Nanobody design against a head decoration protein

The nanobody covered a patch of short strands and loops on a head decoration protein from Enterobacteriaceae, a surface mixing small, nonpolar and acidic side chains.

Target sequence: MPTPYTQLLSGTQELVSTLACFASAGEIKARTPLMQNGAGLMVEWDGTPGKAVYLTISDINTATKNRAQVYKCGVFNIDEINWPDTADTFEKKVSAFVGSGISVQPLGQ

Starting nanobody: EVQLVESGGGVVQPGGSLRLSCVASRISSSIYIMAWYRQTPGNQRDWLATIYGHGKIHYADSVKGRFTVSRDNAKNTVYLQMNSLRPEDTALYYCRDLYDDYWGQGTLVTVSS

In silico complex, binder last:
């Protein structure tokens, strides 16, 4: 009988978080793509293909907090991500994280 | 290498206005992120505002409604318009290229009667 326990993971998708350091640049909302700046600090991803490396887990005010846990790996629902206005096509969104541990796709893929 | 030069600082009475300029010697890319900070003696630099290459702007709560950031890409210049200035706005003001992560040398603003 399966009901005294729950299966938390499918075993086919790994959600990994890590500690990241942020440049002080204001509030970043949850599930926002991040990129590294020239000093290696996290800023919001600017729309450049292949430069998104992490995804925020929660809202973070980088004016008062310079470190937070972020998603490093996982497959995320493309429609749940807080994309910048410059990423206005499916192709731009999918290309954002190429080369990272993160992939994005619609539900039911 | 990007070199950033702030200007427009000075002495102003409370309630007054100043416009700061940050001139970049060159644009490092077609997409860049600029921000303003200020620092008082003995304290860390406080973030004030960020402007993204795609036009999104964030402000710190302490300056929202009083300060406005703008950009003139033809002049490689970012501005900070400061209105309704208060004595607690007295500080050394810095601009920063967040994309390549360079700082300017700062321009002093003094708000006193």
């Amino acid at each position: 009988m399966p009901t005294p326990y729950t299966q938390l993971l499918s075993g086919t998708q790994e959600l990994v978080s890590t500690l990241a350091c942020f440049a002080s640049a204001g509030e970043i909302k949850a599930r926002t793509p991040l990129m590294q700046n020239g000093a290696g600090l996290m800023v919001e991803w600017d729309g450049t293909p292949g430069k998104a490396v992490y995804l925020t887990i929660s809202d973070i005010n980088t004016a008062t907090k310079n470190r937070a846990q972020v998603y490093k790996c996982g497959v995320f629902n493309i429609d749940e991500i807080n994309w910048p206005d410059t990423a206005d096509t499916f192709e731009k969104k999918v290309s954002a994280f190429v080369g990272s541990g993160i992939s994005v796709q619609p539900l039911g893929q | 290498e990007v070199q950033l030069v702030e200007s427009g600082g000075g002495v102003v009475q409370p309630g007054g206005s100043l416009r700061l300029s940050c001139v970049a010697s060159r644009i490092s890319s077609s997409i860049y992120i600029m921000a303003w900070y200020r620092q008082t003696p003995g304290n860390q630099r406080d973030w004030l505002a960020t402007i993204y290459g795609h036009g999104k702007i964030h402000y710190a709560d302490s300056v929202k409604g009083r300060f406005t950031v703008s950009r003139d890409n033809a002049k490689n210049t970012v501005y900070l318009q400061m209105n309704s200035l208060r004595p607690e706005d007295t500080a050394l003001y810095y601009c920063r290229d967040l994309y390549d992560d360079y700082w300017g040398q700062g321009t002093l603003v003094t708000v006193s009667s």

Numbering runs sequentially along each chain rather than following an antibody scheme. Nothing was measured in the lab: all structures were modelled, and each effect was judged from the computed interface. Every step changed the template, meaning the best nanobody so far, and was compared with it. Changes were discarded unless noted.

Step 1 changed leucine 98 to glutamine in CDR3, where the leucine's backbone hydrogen-bonded to target Asn37. The result was a large predicted loss, with no reliable pose. Glutamine could make the same backbone bond, so leucine's shape or nonpolar character may have mattered.

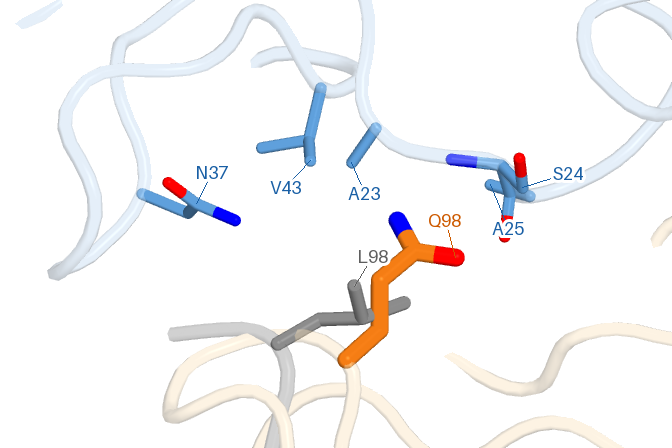
Leucine 98 to glutamine near target Ala25 and Asn37, with the old side chain gray, the new one orange and target residues blue. Only one of the repeated predictions is pictured each time, with dashes for its possible hydrogen bonds; some don't hold up in repeat predictions, and the text doesn't count them.

Step 2 combined isoleucine 31 to leucine in CDR1 with leucine 98 to proline and aspartate 101 to glutamate in CDR3. Ile31 had no stable contact, Leu98 bonded to target Asn37, and Asp101 hydrogen-bonded to that asparagine and lay against target Ala39. The set was predicted to be strongly deleterious, and the model could not place the nanobody confidently. Proline may have distorted the loop, though no change was isolated.

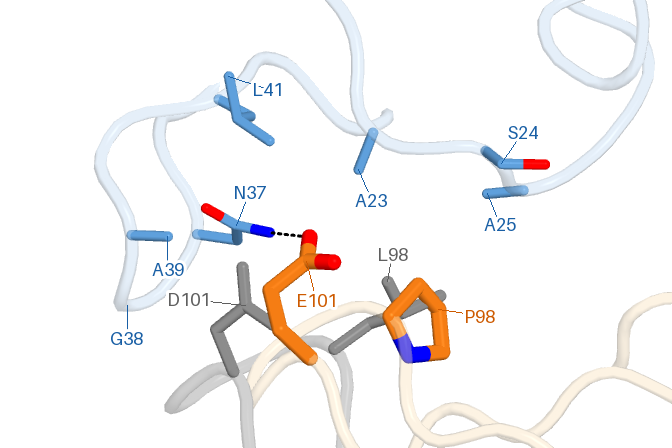
Leucine 98 to proline and aspartate 101 to glutamate near target Asn37 and Ala39.

Step 3 changed histidine 58 to glutamine in CDR2, where the histidine hydrogen-bonded to target Glu44. A predicted gain made this the template. Gln58 rested against target Gly26 and Glu27 and hydrogen-bonded to the latter's backbone. A flexible, uncharged side chain probably fitted this loop better than the ring did.

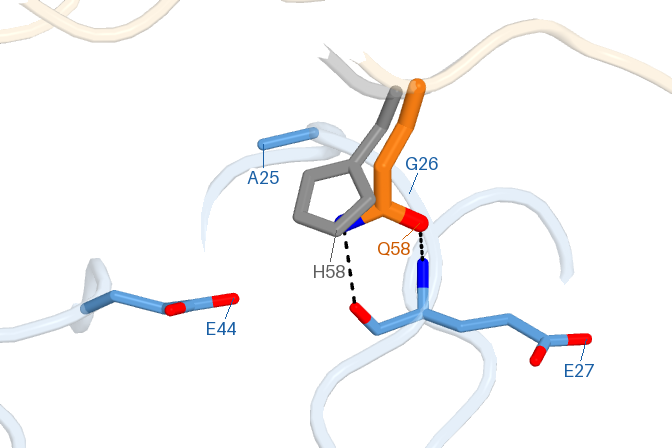
Histidine 58 to glutamine near target Gly26, Glu27 and Glu44.

Step 4 changed tyrosine 52 to phenylalanine, at a CDR2 position lying against target Glu44. It was predicted to be deleterious. The ring still met Glu44, so the contacts did not explain the loss, though a hydroxyl may suit such polar surroundings.

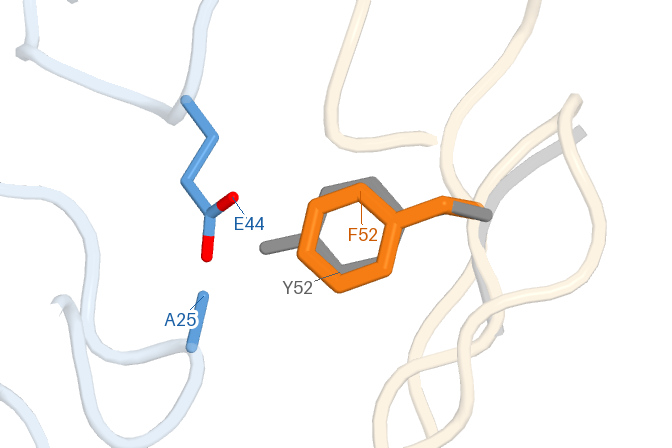
Tyrosine 52 to phenylalanine beside target Ala25 and Glu44.

Step 5 made three changes: isoleucine 33 to alanine in CDR1, and histidine 54 to tyrosine and lysine 56 to arginine in CDR2. On the target, Ile33 grazed Met35, Val43 and Glu44, His54 touched Thr86, and Lys56 formed a salt bridge with Glu44. Together they were predicted to be beneficial, and all entered the template. Ala33 made no stable contact, Tyr54 stayed against Thr86, and Arg56 kept the bridge while adding a hydrogen bond to the target's Glu27 backbone.

CDR3 contacts also shifted: Leu98 met target Ala25, and Tyr99 met target Val43 and Asp46, while hydrogen bonds from Tyr99 to target Lys51 and from Asp101 to target Asn37 disappeared. Arginine's reach or the closer packing may have helped, but the credit could not be divided.

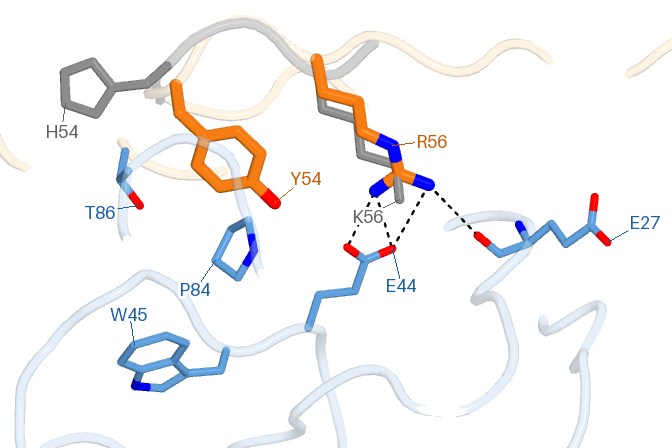
Histidine 54 to tyrosine and lysine 56 to arginine near target Glu27, Glu44 and Thr86.

Step 6 paired tyrosine 52 to arginine with glutamine 58 to glutamate. Tyr52 by then only brushed target Ala25 and Glu44, while Gln58 sat against target Gly26 and Glu27. A large predicted loss followed, although Arg52 formed a salt bridge with Glu44. Glu58 kept the glutamine's contacts but brought a negative charge close to Glu27, and the nanobody's Arg56 lost its bond to that residue. Repulsion plausibly contributed.

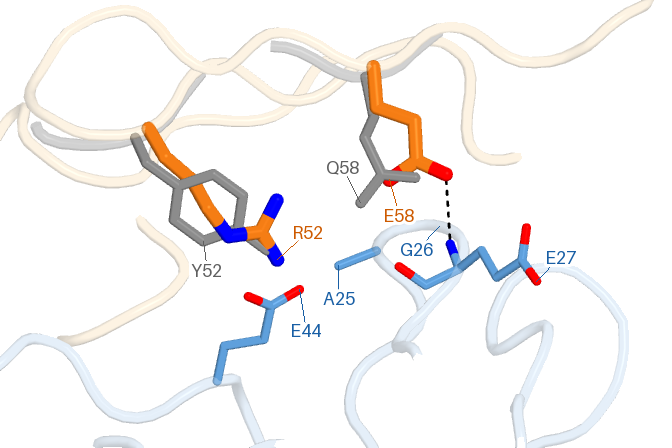
Tyrosine 52 to arginine and glutamine 58 to glutamate near target Glu27 and Glu44.

Step 7 changed threonine 50 to tyrosine in CDR2, leucine 98 to phenylalanine and tyrosine 99 to arginine. Thr50 hydrogen-bonded to the backbone of target Ala25, Leu98 touched Ala25 and bonded to target Asn37, and Tyr99 covered target Met35, Val43 and Asp46. The combination was predicted to be strongly deleterious. Tyr50 lost the bond, and framework Trp47 lost contact with target Ser24. Phe98 reached Val43, while Arg99 traded the ring's packing for a salt bridge with Asp46 and a hydrogen bond to target Thr48. The new contacts apparently could not make up for the lost fit.

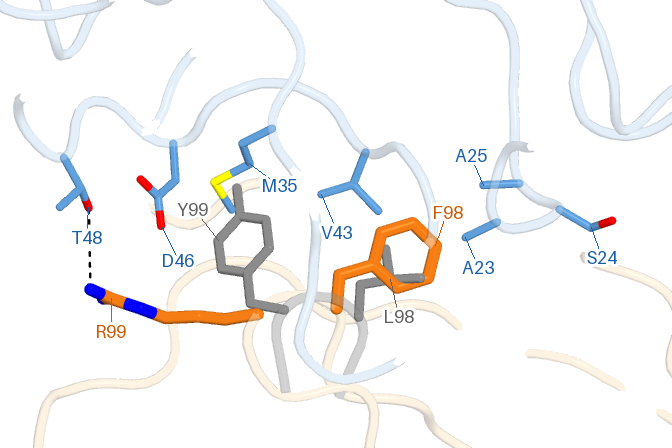
Leucine 98 to phenylalanine and tyrosine 99 to arginine near target Ala25, Met35, Val43 and Asp46.

Step 8 changed leucine 98 to glutamate and aspartate 101 to leucine. Leu98 met target Ala25 and Asn37, and Asp101 lay along target Asn37, Gly38 and Ala39. The predicted loss was large, and no dependable pose emerged. A charge beside nonpolar Ala25 may have been costly, as may removing the aspartate.

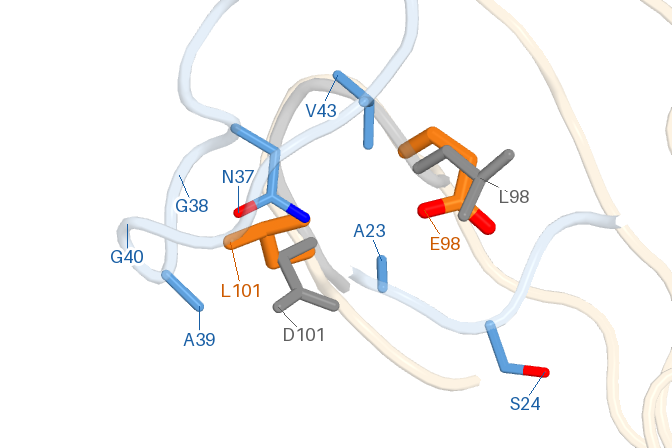
Leucine 98 to glutamate and aspartate 101 to leucine, overlaid on the template's pose near target Asn37 and Ala39.

Step 9 changed glutamine 58 to leucine, replacing the side chain that touched target Gly26 and bonded to the Glu27 backbone. This was predicted to be neutral, and the glutamine stayed. Leu58 kept only the Gly26 contact, while the nanobody's Asp101 regained its hydrogen bond to target Asn37. Reaching Gly26 without a charge may have mattered more than bonding to Glu27.

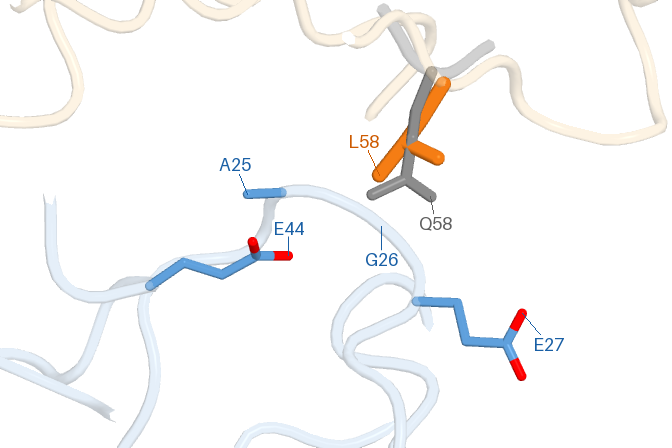
Glutamine 58 to leucine beside target Gly26 and Glu27.

Step 10 changed serine 29 to valine in CDR1 and glycine 53 to leucine in CDR2, neither old residue having a stable target contact. The pair gave a predicted gain and joined the template. Val29 still made no lasting contact, but Leu53 settled against target Thr86. That added packing was a plausible cause, although leucine was not tested alone.

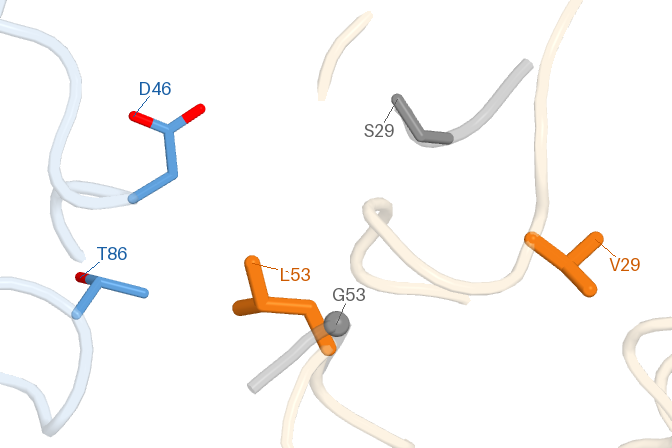
Glycine 53 to leucine and serine 29 to valine, with target Asp46 and Thr86.

Step 11 changed aspartate 101 to isoleucine, where the aspartate touched target Asn37 and Ala39. This alone caused a large predicted loss. Ile101 met target Gly38 and Ala39 but left Asn37, and the nanobody's Gln58 lost touch with target Gly26. A short acidic side chain probably suited the asparagine's amide better.

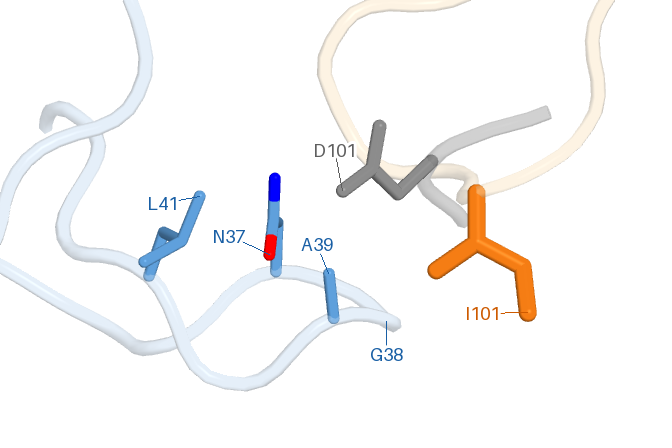
Aspartate 101 to isoleucine beside target Asn37, Gly38 and Ala39.

Step 12 combined tyrosine 54 to serine with arginine 96 to leucine and leucine 98 to isoleucine in CDR3. On the target, Tyr54 covered Asp85 and Thr86, Arg96 skimmed Ala23, Ser24 and Leu41, and Leu98 met Ala25 and Asn37. These changes were predicted to be strongly deleterious. Ile98 preserved the leucine's contacts, but Ser54 only grazed Asp85, Leu96 had no stable contact, and Asp101 left target Asn37. Reduced coverage was a possible reason.

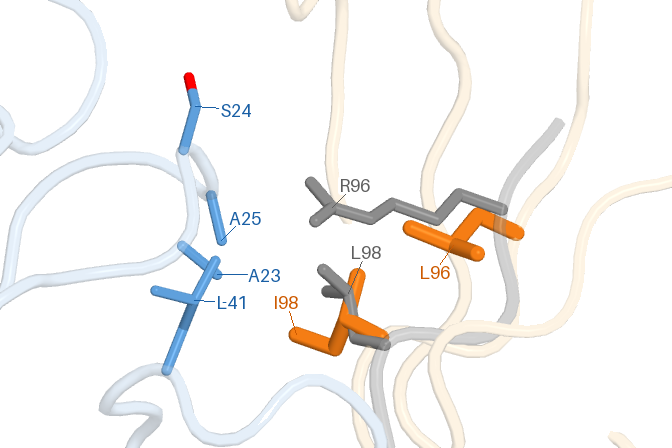
Arginine 96 to leucine and leucine 98 to isoleucine near target Ala23, Ser24, Ala25 and Leu41.

Step 13 changed leucine 53 to isoleucine and arginine 96 to threonine. Leu53 rested on target Thr86, and Arg96 lightly touched target Ala23, Ser24 and Leu41. The outcome was a large predicted loss. Ile53 hardly reached Thr86, Thr96 made no stable contact, and Asp101 again left target Asn37. Arg96 may have supported CDR3 more than its faint contacts suggested, though it was never changed alone.

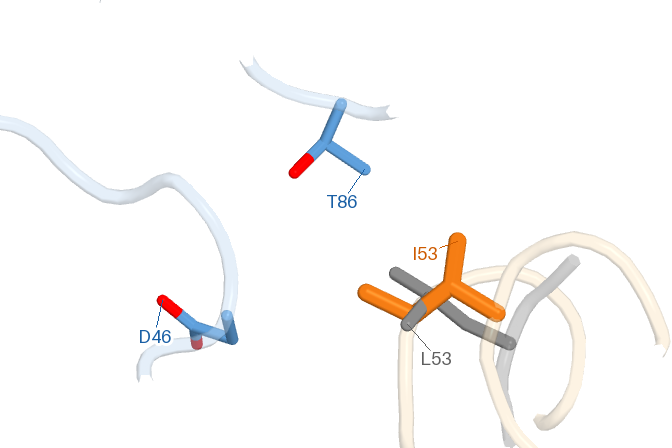
Leucine 53 to isoleucine near target Asp46 and Thr86.

Step 14 paired tyrosine 52 to arginine with glutamine 58 to asparagine. Tyr52 lay against target Glu44, and Gln58 against target Gly26 and Glu27. The pair was predicted to be deleterious. Arg52 formed a salt bridge with Glu44, but Asn58 lost hold of the loop, probably because it was too short.

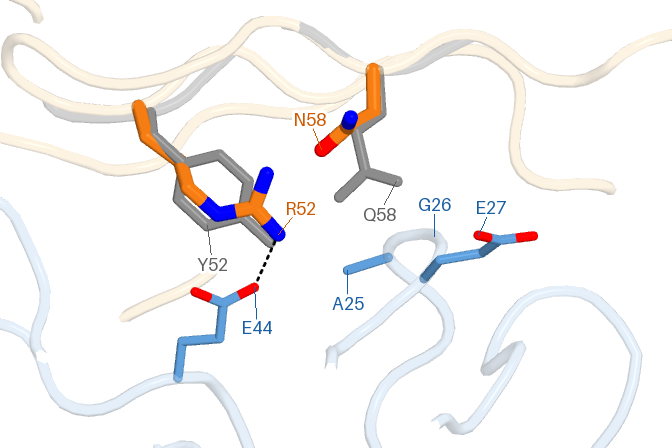
Tyrosine 52 to arginine and glutamine 58 to asparagine near target Gly26, Glu27 and Glu44.

Step 15 changed threonine 50 to lysine, arginine 56 to asparagine and aspartate 101 to threonine. The old residues respectively bonded to the target's Ala25 backbone, bridged to its Glu44, and touched its Asn37 and Ala39. A large predicted loss came with no trustworthy pose, perhaps because several polar anchors were replaced at once.

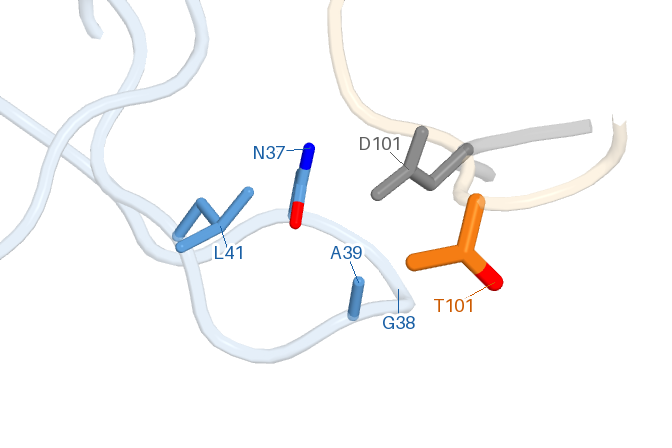
Aspartate 101 to threonine, overlaid on the template's pose near target Asn37 and Ala39.

Step 16 changed tyrosine 99 to isoleucine and aspartate 101 to glycine. Tyr99 covered target Met35, Val43 and Asp46 and shared a backbone hydrogen bond with target Gly38, while Asp101 met target Asn37 and Ala39. This was predicted to be strongly deleterious, and placement became uncertain. Smaller side chains may have left CDR3 too little grip.

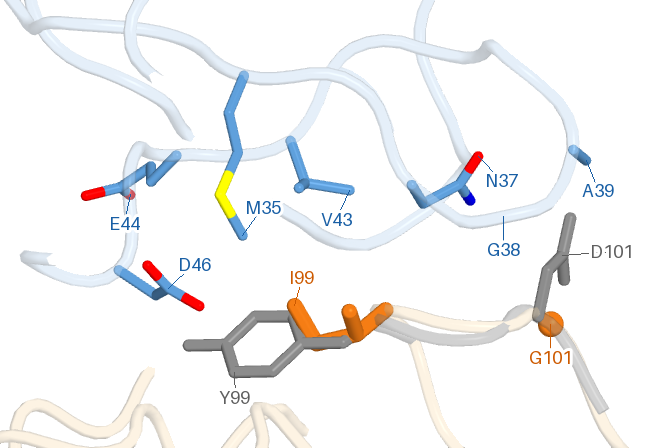
Tyrosine 99 to isoleucine and aspartate 101 to glycine near target Met35, Asn37, Val43 and Asp46.

The best design was the template from step 10, carrying Val29, Ala33, Leu53, Tyr54, Arg56 and Gln58. It showed a large predicted gain over the start, with a confidently modelled interface.

Final nanobody: EVQLVESGGGVVQPGGSLRLSCVASRISVSIYAMAWYRQTPGNQRDWLATIYLYGRIQYADSVKGRFTVSRDNAKNTVYLQMNSLRPEDTALYYCRDLYDDYWGQGTLVTVSS

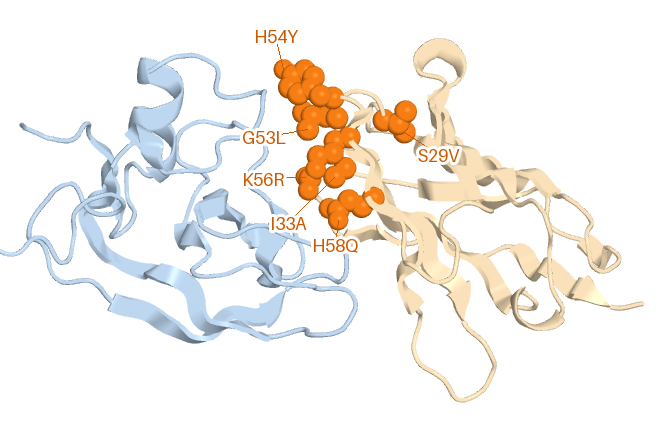
The final complex, with the target pale blue, the nanobody pale orange and side chains differing from the start as orange spheres.

Overall, the predictions favored keeping the starting CDR3: Leu98 against target Ala25, aromatic Tyr99 over target Met35 and Val43, short acidic Asp101 beside target Asn37 and, less certainly, Arg96. Framework Tyr37 and Trp47, never varied, held the target's loop around Ser24 alongside the small, polar Thr50. In CDR2 they favored tyrosine at 52 and a positive charge at 56 beside target Glu44, an uncharged side chain at 58 long enough to reach target Gly26, and bulky residues at 53 and 54 against target Thr86, though much of this evidence came from combined changes. They argued against placing an acid beside target Glu27, putting polar side chains at nanobody position 98, or giving up close packing for an extra salt bridge.